Ranking minibinder variants against a Novosphingobium protein

The target was a bacterial dipeptidyl-peptidase SH3 domain-containing protein from Novosphingobium, or possibly one domain of it.

Target sequence: MTVEASPLPIDVPAAQLALLRPADRSDKPHLPVRGDLAHIGLAGRYFVPHYAVPMPHTIKAIAVLRAAGKAEGEELRTLRAGEVFDVLDMSGGWAWGQCEDDMLVGYVELTAIEARP

Starting binder: GSSAEAEDTVTVDGITYIFRQKTVYDSKTNITTVIFTLSFGGKTYSYTIIKKNGKVVSLDKKSYNKYHEADMKLKEKAPDILEKLPPLPIRFPQ

A model of the two together, with the target as the first chain:
């Protein structure tokens, strides 16, 4: 089974592997890593306890991508029906993942998505 | 080729969880192999991915799913696990 993670950083040669944790870096809106969880494509560059394989979902109706998994979370952008959202985690009525169109990372309500076949 | 290993340990409710990651890079093919191991309570879960040019091109879904189920149960038990991890970055000698 092949899993592709784009636009993830190019791997560092193994001669100098650098393990990074998501720091307080505001310049990472397209990097699918948070706290102790990362997209599996970041393995070997980010060392976190948890990695997730992206699970493609489709946005069912107009929804809002948010910076936090709550209704008060900062609105990042509007998602339109038919957009593909790669889910990495689901908790508390929210999905955390990455938009395939522009690679923006964030949260969307579970009621707004459906798994792709 | 080159290889590196990393380990992180967290204890939750008296149970020690050990996360290991071994990375092996082959410069002739530009292929990276990453082996993940989670051990706790006498059980060990492991899976391997193959990366080429920064992309995952191979993953054993059954082993990943078993590891992932165990890993997510720990995540549910210890949502503050980040506070127990060592500071980053950790670099491994070649």
């Amino acid at each position: 089974m092949t899993v592709e993670a784009s636009p993830l950083p190019i791997d560092v040669p193994a001669a100098q592997l650098a393990l990074l944790r998501p720091a307080d870096r505001s310049d990472k809106p397209h990097l699918p890593v948070r706290g102790d969880l990362a997209h599996i494509g970041l393995a070997g560059r980010y060392f976190v306890p948890h990695y997730a394989v992206p699970m493609p979902h489709t946005i069912k109706a107009i929804a809002v991508l948010r910076a936090a998994g709550k209704a008060e979370g900062e609105e990042l952008r509007t998602l339109r029906a038919g957009e593909v959202f790669d889910v990495l985690d689901m908790s508390g009525g929210w999905a955390w993942g990455q938009c395939e169109d522009d690679m923006l990372v964030g949260y969307v309500e579970l009621t707004a998505i459906e798994a792709r076949p | 080729g080159s290889s590196a290993e990393a380990e992180d340990t967290v204890t939750v409710d008296g149970i020690t969880y050990i996360f290991r990651q071994k990375t092996v890079y082959d410069s002739k093919t530009n292929i990276t192999t990453v082996i993940f191991t989670l051990s706790f309570g006498g059980k060990t879960y492991s899976y391997t991915i193959i990366k080429k040019n920064g992309k995952v091109v191979s993953l054993d879904k059954k082993s990943y799913n078993k590891y992932h189920e165990a890993d997510m149960k720990l995540k549910e038990k210890a949502p503050d696990i980040l506070e127990k991890l060592p500071p980053l970055p950790i670099r491994f000698p070649q």

All structures here, and the effect of every replacement on binding, were computed predictions rather than measurements.

The first round made the replacements D71L/L88Q, and the variant was predicted to bind better. In the binder's first helix, L71 gave up the aspartate's hydrogen bond to target H50 but still rested against it. Loop position 88 left target R21 and formed a backbone-to-backbone hydrogen bond with target F47. As the binder shifted, its P87 and I90 also gained contacts. Either replacement could have been responsible, and both were kept in the current lead.

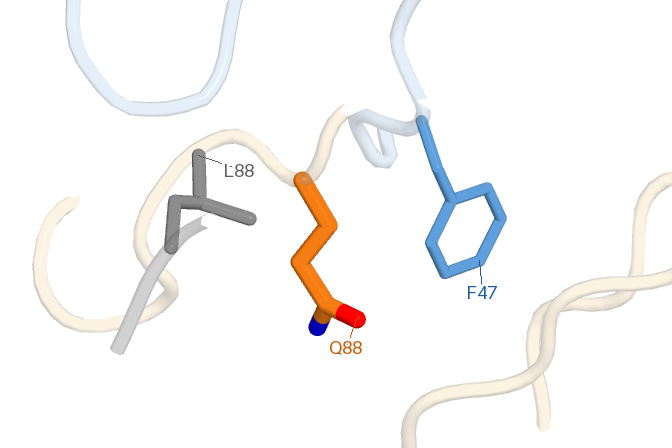
L88Q beside target F47, with the old side chain in gray, the new one in orange and the target in blue. These views use one predicted model apiece and draw its polar contacts as dashes; a bond that most other predictions lack is treated as absent in the text.

L82W, in the second helix, left predicted binding about the same. Tryptophan lay against target D36 and P49 just as leucine had, so the larger ring found no new partner. The current lead kept L82.

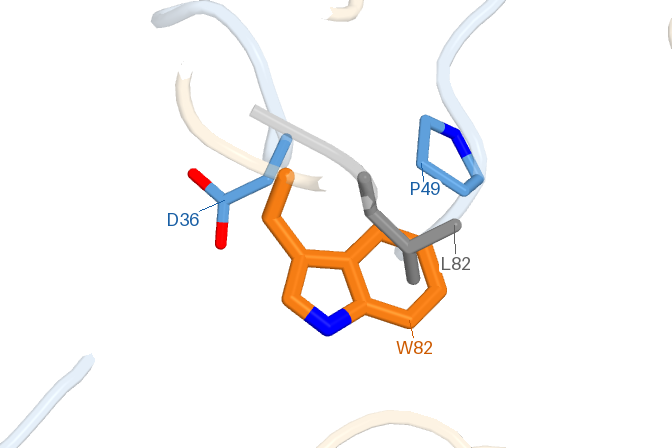
L82W with target D36 and P49.

Next came the loop replacement L59I, predicted to bind about as well as the current lead. Leucine had only grazed target V3, I40 and V53, and isoleucine grazed V53 alone. Such light contacts probably counted for little, and L59 stayed.

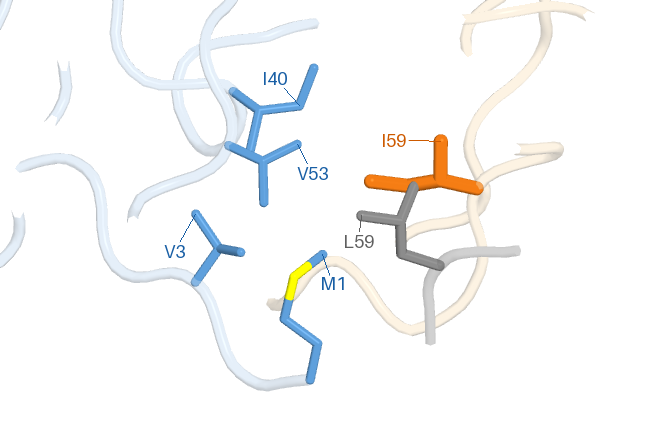
L59I with target M1, V3, I40 and V53.

F19L/K51E was predicted to bind far worse and was dropped. In the current lead, F19 on the second strand lay against target F47 and P49, while K51 on the fourth strand hydrogen-bonded to the backbone of target G41 and A43. The variant could not be placed reliably, so its contacts were unknown. Losing an aromatic ring and reversing a charge may both have contributed.

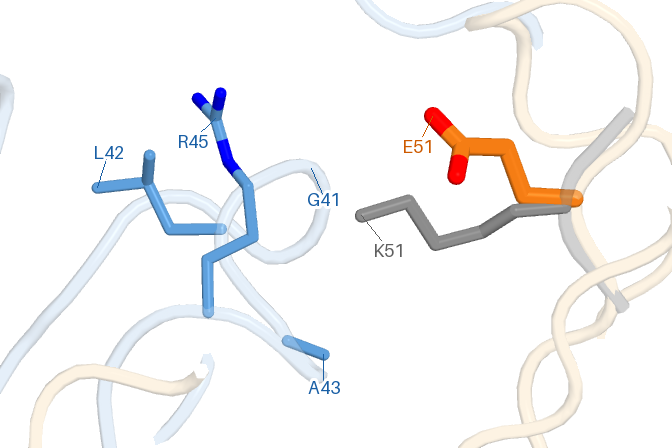
K51E laid onto the earlier design's pose, with target G41, L42, A43 and R45.

With K61S/Q88S, predicted binding hardly moved, and neither replacement was kept. Position 61, in the first helix, had no stable contact before or after. S88 preserved the bond to target F47, as might be expected of a hydrogen bond made through the backbone.

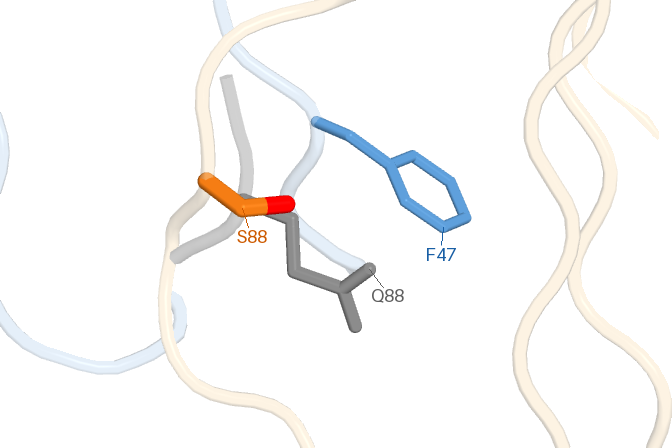
Q88S beside target F47.

F19W was predicted to bind neither better nor worse. Tryptophan covered the same target residues as phenylalanine, F47 and P49. Aromatic rings generally sit well against proline and other rings, and this patch appeared to accept either size. F19 remained.

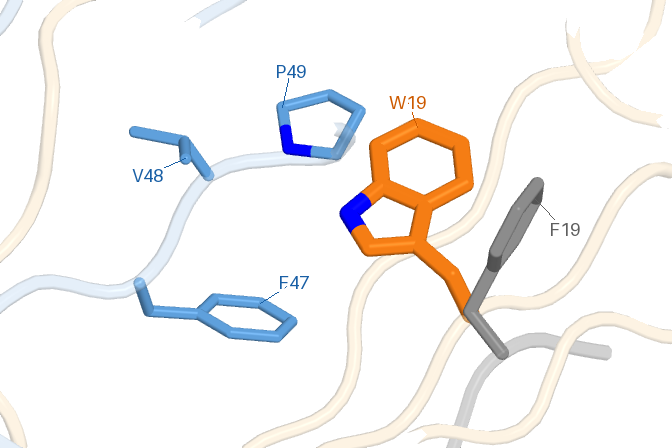
F19W with target F47, V48 and P49.

The next round tried Q21Y/V34Q, on the second and third strands, and the result was predicted to bind worse. Q21 had touched target F47 and hydrogen-bonded to target Y51 and the G44 backbone, while V34 sat against target A43 and G44. The variant docked differently: Y21 met target A52, V53, M55 and L88, and Q34 bonded to target D89. The original site may not have accommodated the larger side chains, and the pair was set aside.

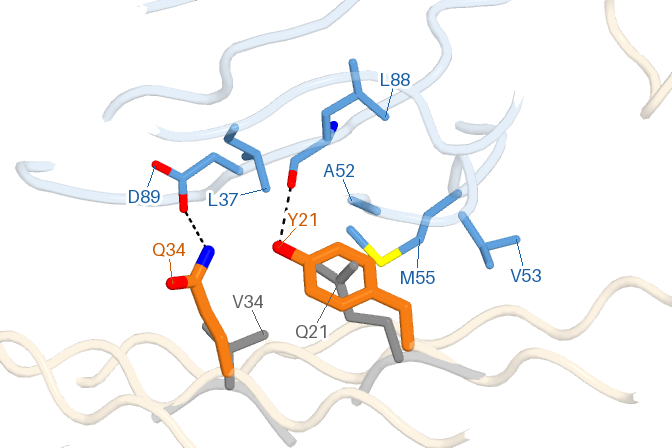
Q21Y/V34Q with target L37, A52, V53, M55, L88 and D89.

A variant carrying Q21W/I49Q was predicted to bind far worse, and it was discarded. No dependable pose emerged. Tryptophan removed the glutamine amide that had bonded to target G44 and Y51, while Q49 put a polar group where the fourth strand had made a hydrophobic contact with target I40. Either could have disrupted the fit.

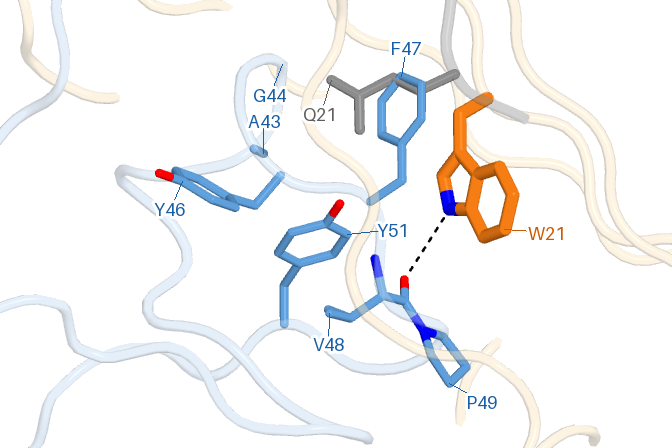
Q21W with target A43, G44, Y46, F47, V48, P49 and Y51.

On its own, K51E was predicted to bind worse, so K51 stayed. The lysine's hydrogen bonds to target G41 and A43 gave way to glancing contacts. Lysine can donate hydrogen bonds to backbone carbonyl oxygens, whereas a charged glutamate cannot and may be repelled by them. The setback was smaller than with F19L/K51E, suggesting that F19L had added to the damage there.

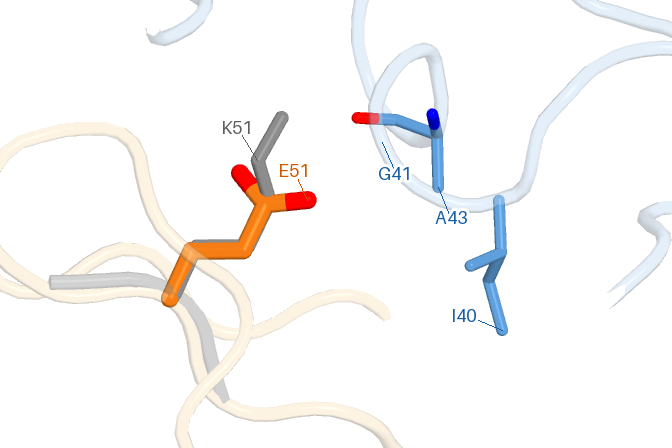
K51E with target I40, G41 and A43.

R20I/L71S was also predicted to bind worse and went no further. On the second strand, R20 had only brushed target F47, and I20 made no lasting contact. S71 still touched target H50 and added hydrogen bonds to it, while binder K75 came near the like-charged target R34. A nonpolar surface at 71 may be worth more than those bonds, though R20I could have shared the blame.

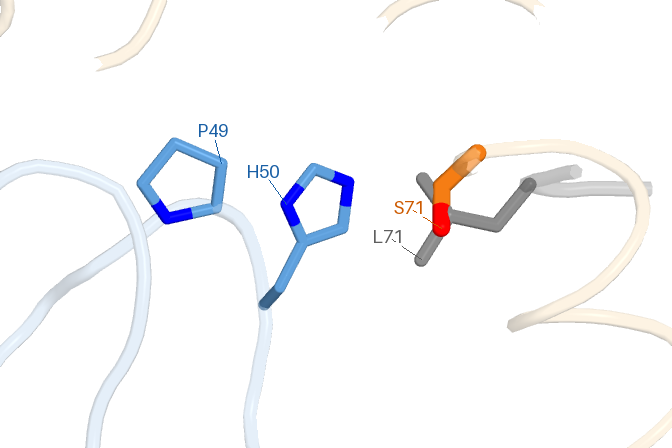
L71S beside target P49 and H50.

Near the binder's C terminus, F92W made no real difference to predicted binding. Phenylalanine had skimmed target G44, and tryptophan hydrogen-bonded to its backbone. Binder V34 lost its contact with that same glycine, perhaps offsetting the gain. The replacement was not kept.

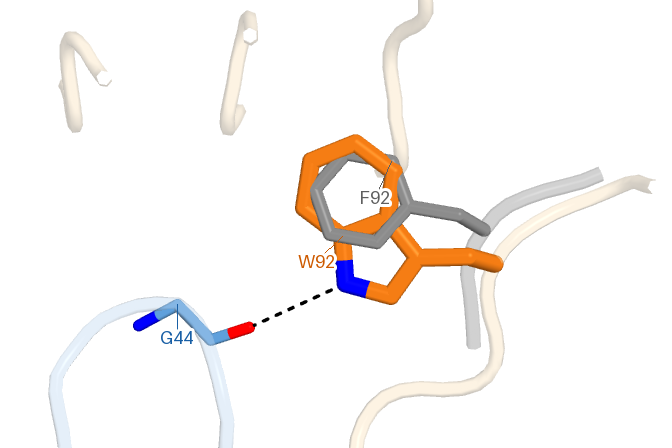
F92W beside target G44.

F36V, on the third strand, was predicted to bind far better. Phenylalanine had lain against target A43 and Y51, and valine kept only Y51. As the binder shifted, however, its Q21 and I49 also settled against target Y51, and its Y67 hydrogen-bonded to the backbone of target P49. Binder Q21 and V34 both let go of target G44. The bulky ring had plausibly kept its neighbors from closing around the target's tyrosine. This variant became the current lead.

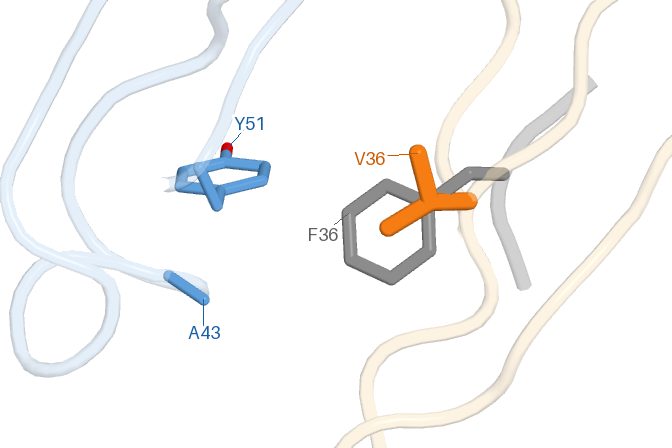
F36V with target A43 and Y51.

Against that design, the loop replacement R91F was predicted to bind about equally well. Phenylalanine firmed up the arginine's faint contact with target L20, and binder P89 reached target P22. The contacts did not explain why this brought no gain, and R91 was retained.

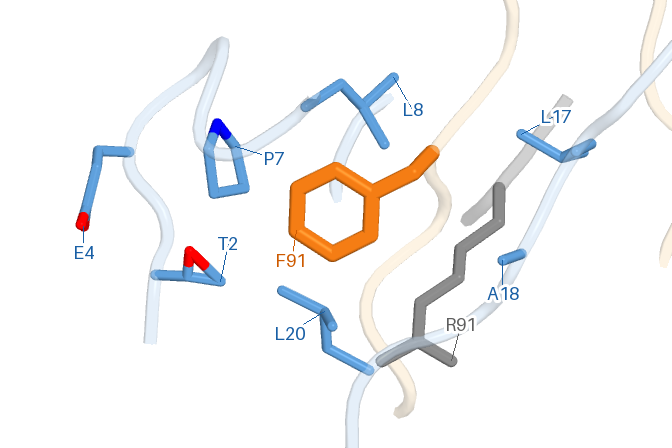
R91F with target residues including L17, A18 and L20.

T23Y/L71F followed and was predicted to bind better. On the second strand, Y23 touched target G44 as threonine had. F71 kept the leucine's contacts with target P49 and H50 and extended to D36. Binder Y47 gained a hydrogen bond to target H50, and binder Q21 one to the backbone of target V48. An aromatic ring at 71 may suit the target's proline and histidine rings, but neither replacement was tested alone. Both entered the current lead.

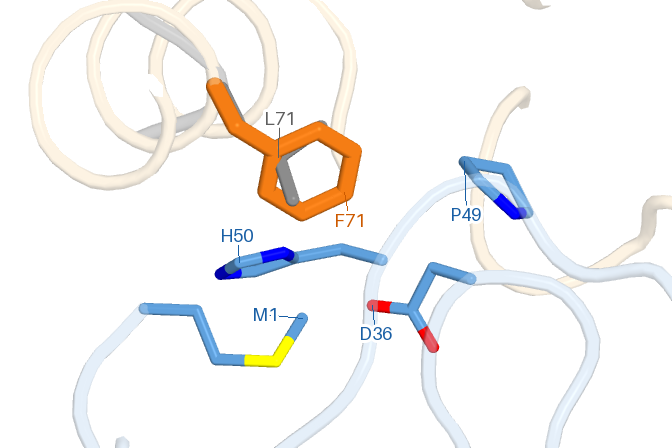
L71F with target M1, D36, P49 and H50.

Predicted binding was essentially unchanged by K51L/K75R, which was not adopted. L51 lost the hydrogen bonds to target G41 and A43. In the first helix, R75 kept the salt bridge to target D36 and added one to target D89, while remaining near the positive target R34. A gain may have cancelled a loss, or the trouble with K51E may have lain more in its negative charge than in the missing bonds.

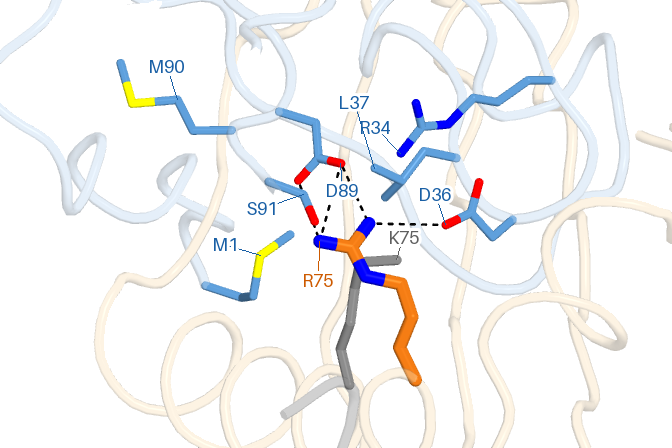
K75R with target residues including R34, D36 and D89.

K61W/P87S was predicted to bind much like the current lead, which stayed in place. K61 had been barely within reach of target P9, whereas W61 rested on target V53. In the loop, S87 traded the proline's contacts with target V33 and G35 for fainter ones. The two effects may have balanced, or both may have been small.

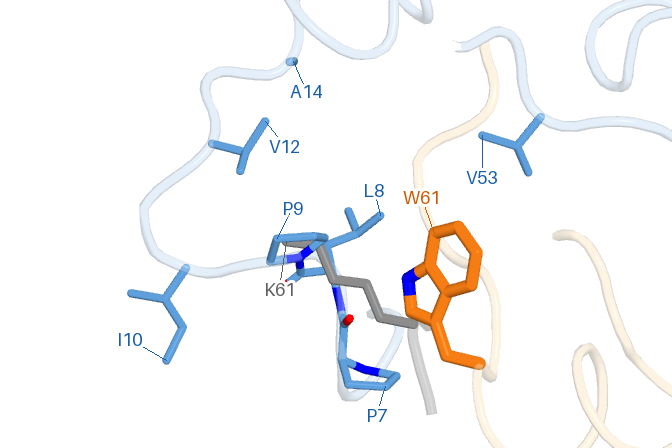
K61W with target residues including P9 and V53.

The best design overall came from the T23Y/L71F round. It carried T23Y/F36V/D71F/L88Q relative to the starting binder and was predicted to bind far better, with a confidently modelled interface.

Final binder: GSSAEAEDTVTVDGITYIFRQKYVYDSKTNITTVIVTLSFGGKTYSYTIIKKNGKVVSLDKKSYNKYHEAFMKLKEKAPDILEKLPPQPIRFPQ

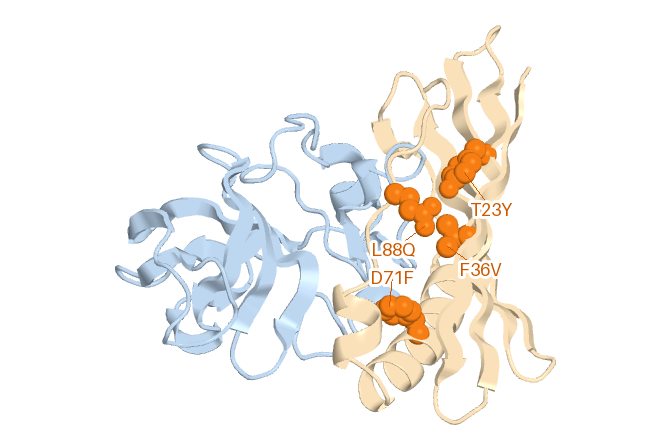
The final complex, with the target in pale blue, the binder in pale orange and side chains that differ from the start as orange spheres.

The predictions favored a binder that closed around the target stretch from V33 to Y51, especially F47, P49, H50 and Y51. The clearest preference was for compact valine over phenylalanine at binder position 36, with Q21 and I49 joining it against target Y51. At binder position 71, the better designs had leucine or phenylalanine facing target H50, although this position never changed alone. Binder position 19 accepted phenylalanine or tryptophan over target P49. The binder's Y47, Y64, Y67 and H68 added hydrogen bonds along target P49 to Y51, and its loop residues 88 and 90 paired with the backbone of target F47 and R45, with glutamine or serine serving at 88.

The main things to avoid on the binder were a negative charge at 51 and the bulk of phenylalanine at 36. Paired replacements also argued, less directly, against large aromatics at 21, glutamine at 34 or 49, leucine at 19 and small polar side chains at 71. Larger rings or added contacts at 82, 91 and 92 brought no predicted gain in binding.